Researcher: The target is a phosphopantetheine-binding protein from Actinomycetes: MDGLPLTSSGKLDRNALPAPEQSTTATGRGPRDHTEEVLCRLFAELLGVDEVGIDVDFFEHGGHSLLATRLIGRIRKELKVDVKVTMVFRSPTVAQLAAQIEKLSTSSRPQLRPMNV

The starting nanobody, numbered sequentially along its chain, is: QVQLQESGGGLVQAGGSLRLSCAASEHIPNLIAVGWFRQAPGKEREFVAAINWFRDATYYADSVKGRFTISRDNAKRTQYLQMSSLKPEDTAVYYCAAVTVDSQAGEDDYADYWGQGTQVTVSS

Computed backbone of the complex, before any changes:
Amino acid sequence: MDGLPLTSSGKLDRNALPAPEQSTTATGRGPRDHTEEVLCRLFAELLGVDEVGIDVDFFEHGGHSLLATRLIGRIRKELKVDVKVTMVFRSPTVAQLAAQIEKLSTSSRPQLRPMNV
Amino acid sequence: QVQLQESGGGLVQAGGSLRLSCAASEHIPNLIAVGWFRQAPGKEREFVAAINWFRDATYYADSVKGRFTISRDNAKRTQYLQMSSLKPEDTAVYYCAAVTVDSQAGEDDYADYWGQGTQVTVSS
């Protein structure tokens, strides 16, 4: 009688599609914290794909050096950190980049050691 | 202030070749990547090619792979786009772009410096 409504774009609801099968392969680790969640979303948006795992290399999946400047602008806005574009060049996966961003937020603190005062 | 200036554009027959050059008006400190974008009338600006000396890599849009080659002459501080097997669909204004280590391009921009553009017209 009546069909199920879809999105206003006339396509199947993306949430109703099968999960991207990339997440079940050797590269399919999901985000482990808020920083990685934000970065996965930004990678997916800029690369034009539905989802990325944390080990996906930005430059091997459609990224390029000039798209990385847009990525940096989004990171500064959403994560409130002042990162340089070379950080993306040097650390091109979500996991690597998130680790570098964490270092910036802790660069003014003592390193963890077995002994404290 | 710093301006990139393209040259080498013009009218060319389909199947022909053209070489674009891009030079800066003055030295750009900490330059690490350069590239080309193009924009046809009524369309969004689209990526064409980039070269990144920090990653030792080049990048091309799928629509130009195998036909275009980006290169850079560090001694002359000039980048080039060699275009071959040109098609009417390559007709656009071509802009060169440059990125520095401390890029402050906003979330909607690709580069710190842009050229004014050079017209490439490919006739049938």
């Amino acid at each position: 009688m009546d069909g199920l409504p879809l999105t206003s774009s006339g396509k199947l609801d993306r949430n109703a599609l099968p999960a991207p099968e990339q997440s079940t392969t050797a590269t399919g680790r999901g985000p482990r914290d808020h920083t990685e969640e934000v970065l996965c979303r930004l990678f997916a948006e800029l690369l034009g794909v539905d989802e990325v795992g944390i080990d996906v290399d930005f430059f091997e999946h459609g990224g390029h050096s000039l798209l990385a400047t847009r990525l940096i602008g989004r990171i500064r806005k959403e994560l409130k950190v002042d990162v340089k574009v070379t950080m993306v060049f040097r650390s091109p996966t979500v996991a690597q980049l998130a680790a570098q961003i964490e270092k910036l937020s802790t660069s003014s603190r003592p390193q963890l050691r077995p002994m404290n005062v | 202030q710093v301006q990139l200036q393209e040259s080498g554009g013009g009218l060319v027959q389909a199947g022909g070749s053209l070489r674009l050059s891009c030079a800066a008006s003055e030295h750009i400190p900490n330059l690490i990547a350069v590239g080309w974008f193009r924009q046809a009338p009524g369309k969004e600006r689209e990526f064409v090619a980039a070269i990144n000396w920090f990653r030792d890599a080049t990048y091309y849009a799928d629509s130009v792979k195998g036909r275009f080659t980006i290169s850079r002459d560090n001694a002359k501080r000039t980048q080039y786009l060699q275009m071959s097997s040109l098609k009417p669909e390559d007709t656009a204004v071509y802009y060169c772009a440059a990125v520095t280590v401390d890029s402050q391009a906003g979330e909607d921009d690709y580069a710190d410096y842009w050229g004014q553009g050079t017209q490439v017209t490919v006739s049938s």

Modeller: Every structure and outcome here comes from computation, with no affinity measured.

Researcher: Round one is I32L in the binder's CDR1, where isoleucine rests against target F89. What happens?

Modeller: Predicted binding is weaker, so the start remains the working design. The variant has no reliable placement. Leucine is equally greasy but branches differently, which suggests that shape matters here.

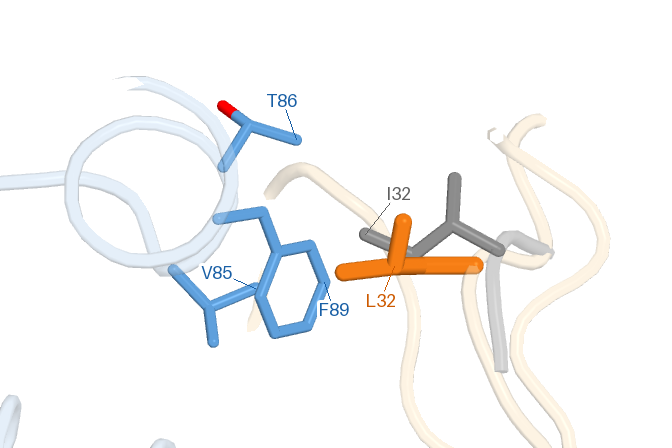
I32L overlaid on the earlier pose near target V85, T86 and F89, with the old side chain gray, the new one orange and target residues blue. In every panel, a dashed line is a polar contact in that particular model; the text goes by what most predictions agree on, which may be fewer bonds.

Researcher: What about E107L with D108P in CDR3? E107 forms salt bridges with target R74 and K77, and D108 with R70.

Modeller: The pair is predicted to be very harmful, and the model cannot settle on a complex. Removing two acids beside a basic helix could be responsible, as could leucine's bulk or proline's rigidity.

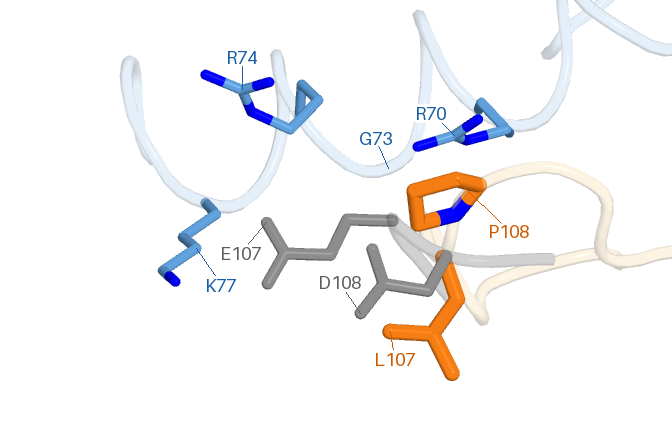
E107L and D108P overlaid on the earlier pose near target R70, G73, R74 and K77.

Researcher: Next is A105Y in CDR3. The alanine just grazes target T69, G73 and R76.

Modeller: By the model, this variant is far less likely to bind. Its position is uncertain, but there is probably no room for a ring so close to the helix.

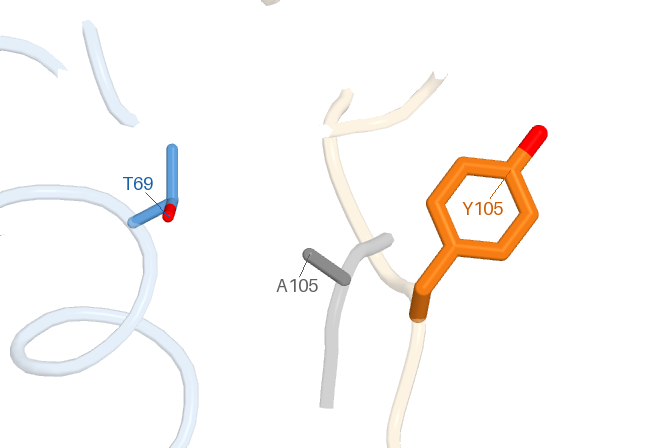
A105Y overlaid on the earlier pose near target T69.

Researcher: And E107W alone? Besides its salt bridges, the glutamate hydrogen-bonds to target R70 through its backbone.

Modeller: That is predicted to diminish binding sharply, with no dependable pose. Tryptophan may be too large to lie against target R74 and K77.

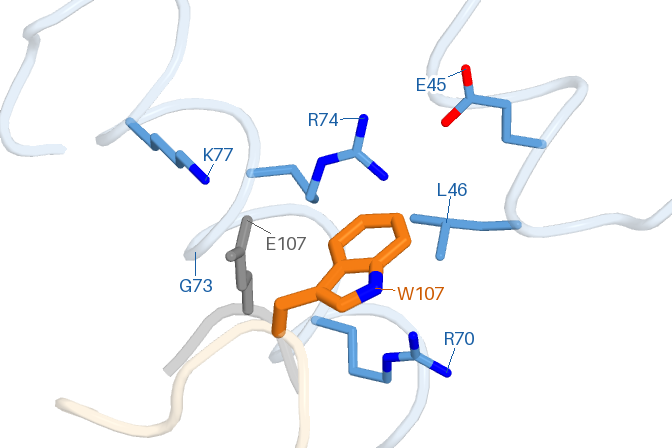
E107W overlaid on the earlier pose near target R70, G73, R74 and K77.

Researcher: Round five pairs R55V in CDR2 with V99Q in CDR3. R55 lies against target F59 and F89 and hydrogen-bonds to the F89 backbone, while V99 touches target L66 and T69.

Modeller: Together they are predicted to be deleterious, and the docking is unresolved. Valine lacks arginine's reach, and glutamine puts a polar group beside a leucine, so either might be the cause.

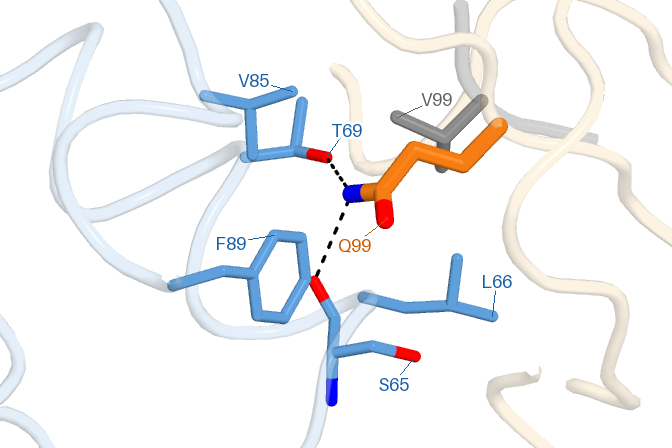
V99Q near target S65, L66, T69, V85 and F89.

Researcher: How about E107P with D109E? E107 pairs with target R74 and K77, and the backbone of CDR3's D109 bonds to target T69.

Modeller: Predicted binding is stronger, and this becomes the working design. P107 loses the salt bridges but still rests on R74 and K77, and its backbone now bonds to R74 as well as R70. E109 only skims T69 and R70, and binder Y110 loses its backbone bond to T69. A compact proline may set the loop's shape better than charge or bulk does, though neither change is isolated.

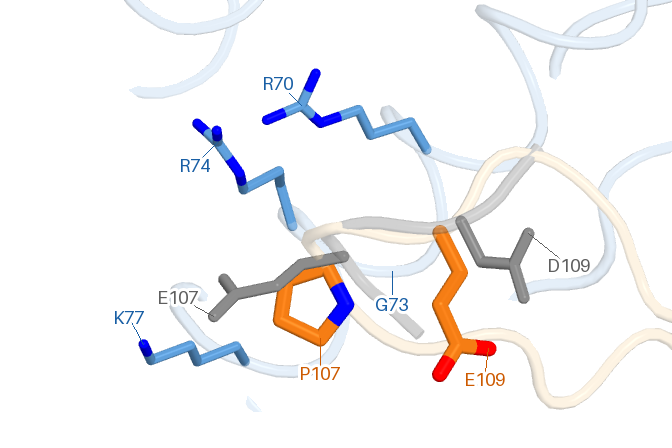
E107P and D109E near target R70, G73, R74 and K77.

Researcher: Then E109H, replacing that light contact with target T69 and R70?

Modeller: The model makes it less likely to bind. H109 gains backbone bonds to T69 and R70, and binder Y110 regains its own to T69, while P107 loses the one to R74. The contacts don't explain the result well, but losing negative charge near a basic helix may matter.

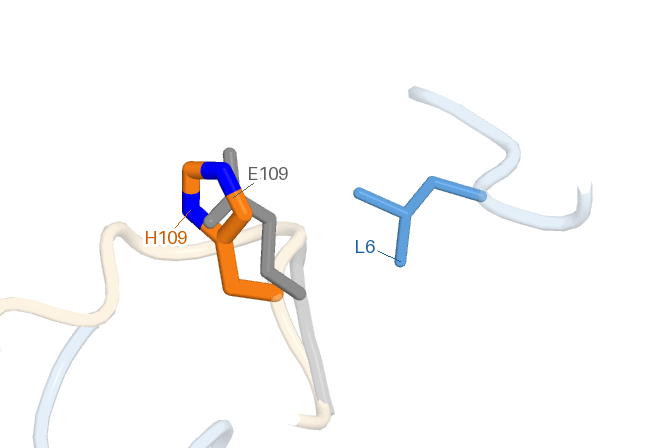
E109H near target L6, with the old binder overlaid on the new pose.

Researcher: Round eight combines N52D and F54I in CDR2. N52 hydrogen-bonds to target S65 and touches F89, while F54 contacts target T86, F89 and R90.

Modeller: These are predicted to boost binding, and both join the working design. D52 keeps the asparagine's contacts, and I54 leans only on F89. Aspartate may accept the serine's hydrogen bond more strongly, or isoleucine may fit more neatly. The credit cannot be divided.

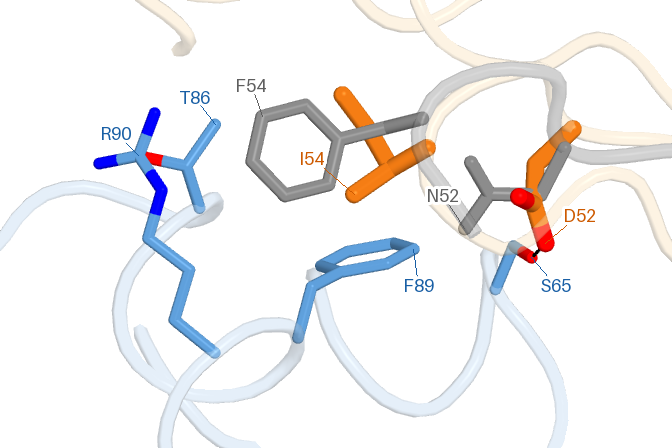
F54I and N52D near target S65, T86, F89 and R90.

Researcher: What of V34D with V99M? V34, in CDR1, has no consistent target contact, and V99 sits against target L66.

Modeller: Predicted binding is much weaker, and no trustworthy complex emerges. Aspartate may bury a charge within the nanobody, or methionine may crowd the interface.

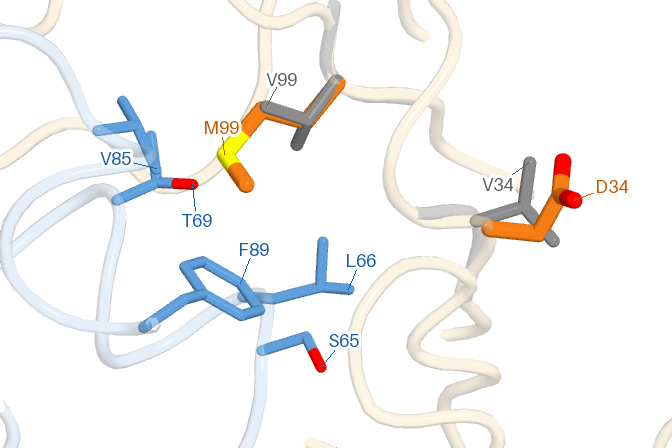
V99M and V34D overlaid on the earlier pose near target S65, L66, T69, V85 and F89.

Researcher: Now D52N with V99N. D52 contacts target S65 and F89, and V99 meets L66.

Modeller: This is predicted to be strongly deleterious, leaving the pose in doubt. Earlier designs dock with N52, so I suspect position 99 more. Every variant replacing that valine so far fares worse, though each carries a second change.

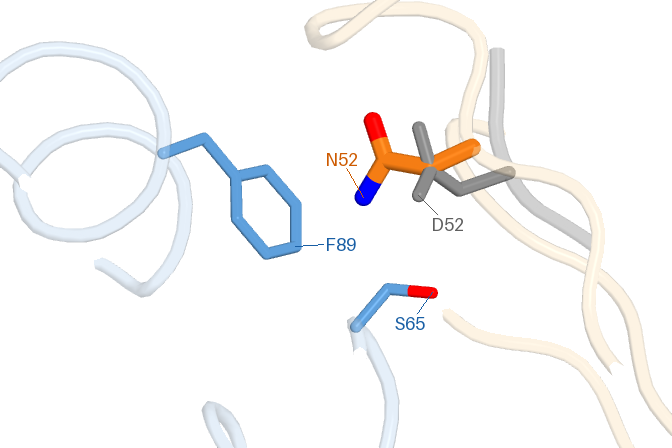
D52N near target S65 and F89.

Researcher: Round eleven is Y110W in CDR3. The tyrosine covers target L66, L67 and R70, and hydrogen-bonds to R70.

Modeller: It is predicted to diminish binding greatly. Tryptophan covers the same residues but loses the hydrogen bond. Other contacts shift, and binder D102 loses its salt bridge to target K84. The larger ring probably nudges the nanobody out of position.

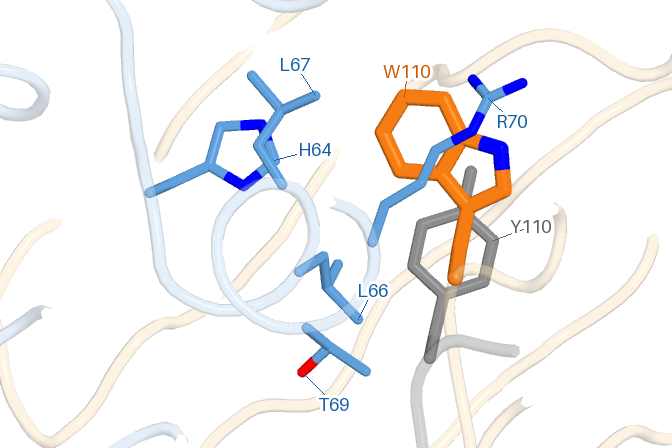
Y110W near target H64, L66, L67, T69 and R70.

Researcher: And V101E in CDR3, where valine only brushes target K84 and T86?

Modeller: That one is predicted to be beneficial and enters the working design. Glutamate settles against both residues and forms a salt bridge with K84, while binder R55 gains one with target D57. A longer, acidic side chain apparently reaches a lysine that valine cannot use.

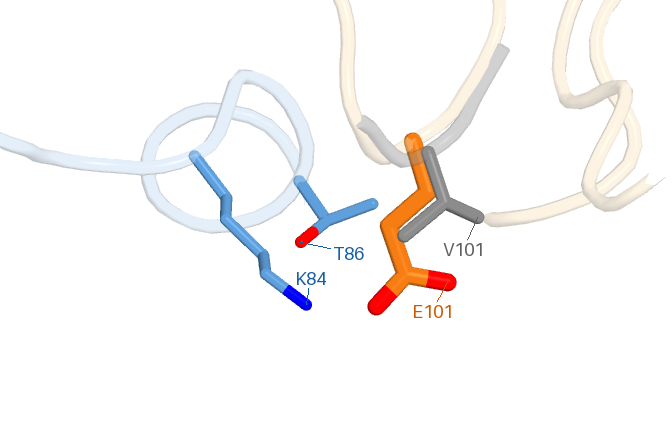
V101E near target K84 and T86, with the old binder overlaid on the new pose.

Researcher: What does Y110T do? Here the tyrosine spans target L66, L67 and R70, with hydrogen bonds to T69 and R70.

Modeller: Predicted binding is weaker. Threonine touches only R70 and makes neither bond. Taken with the tryptophan result, this suggests that tyrosine offers both the size and the hydroxyl the site needs.

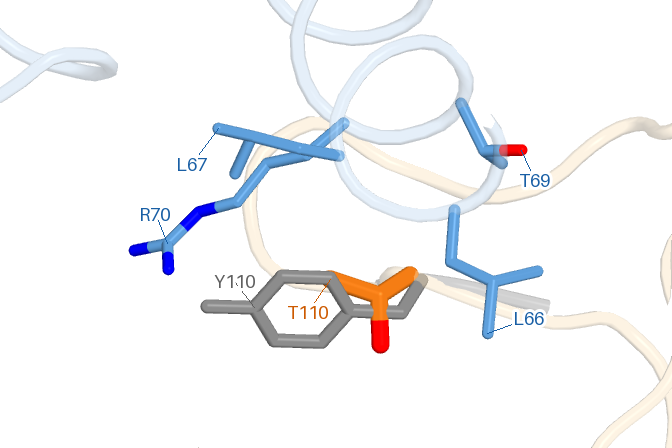
Y110T near target L66, L67, T69 and R70.

Researcher: Next comes Q104E in CDR3. The glutamine has only a glancing contact with target R76.

Modeller: It is predicted to be neutral, so the working design keeps glutamine. Glutamate stays just as marginal to R76, and a nearby opposite charge seems to add little without close pairing.

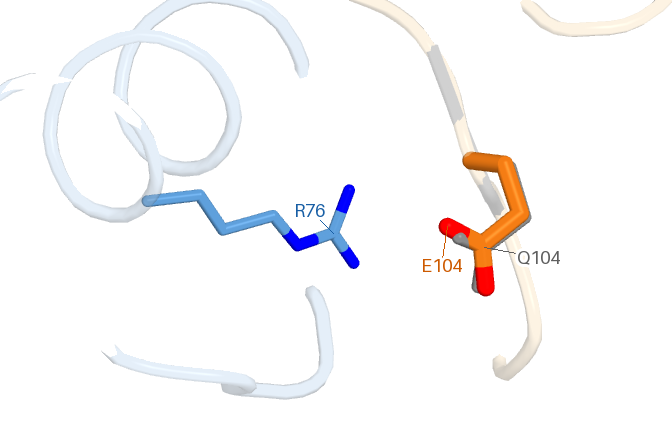
Q104E near target R76.

Researcher: And P29D in CDR1, where proline makes no lasting contact with the target?

Modeller: The change is predicted to be harmless but no help, and is not kept. Aspartate makes no lasting contact either, presumably being too far away.

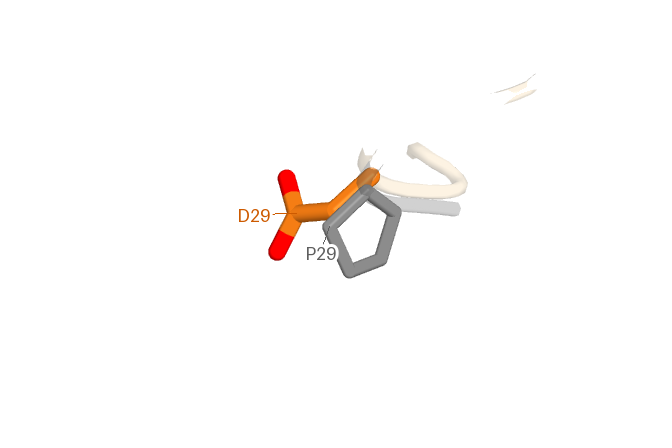
P29D, with no target residue close enough to draw.

Researcher: Which design is best overall, and what does this target want?

Modeller: The best carries N52D, F54I, V101E, E107P and D109E: QVQLQESGGGLVQAGGSLRLSCAASEHIPNLIAVGWFRQAPGKEREFVAAIDWIRDATYYADSVKGRFTISRDNAKRTQYLQMSSLKPEDTAVYYCAAVTEDSQAGPDEYADYWGQGTQVTVSS

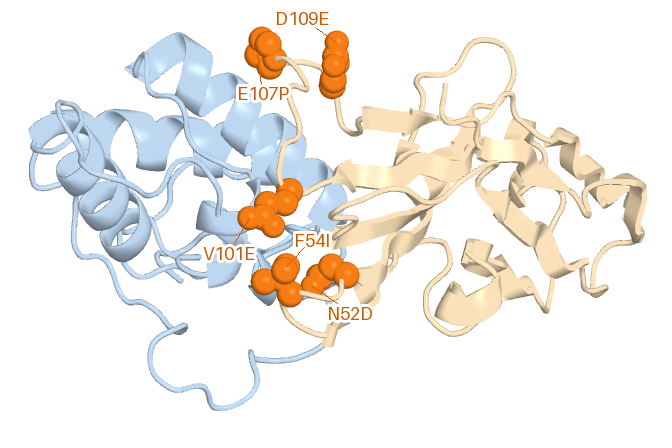
The final complex, with the target pale blue, the binder pale orange and side chains that differ from the start as orange spheres.

Modeller: Its predicted binding is far stronger than the start's, although the interface is only moderately certain.

The predictions favor close-fitting nonpolar contacts around two target residues. F89 takes binder I32 and I54, with R55 alongside, while L66 takes F37, A50 and Y110. Binder D52 hydrogen-bonds to target S65. Acids suit places where they pair directly, with binder E101 and D102 at target K84, and D108 at target R70 and R74. Along that basic helix, the model favors proline at 107, seen only in a combination with E109.

The changes to avoid are large rings at binder positions 105 and 107, leucine at 32, a larger or smaller substitute for Y110, and probably replacing V99.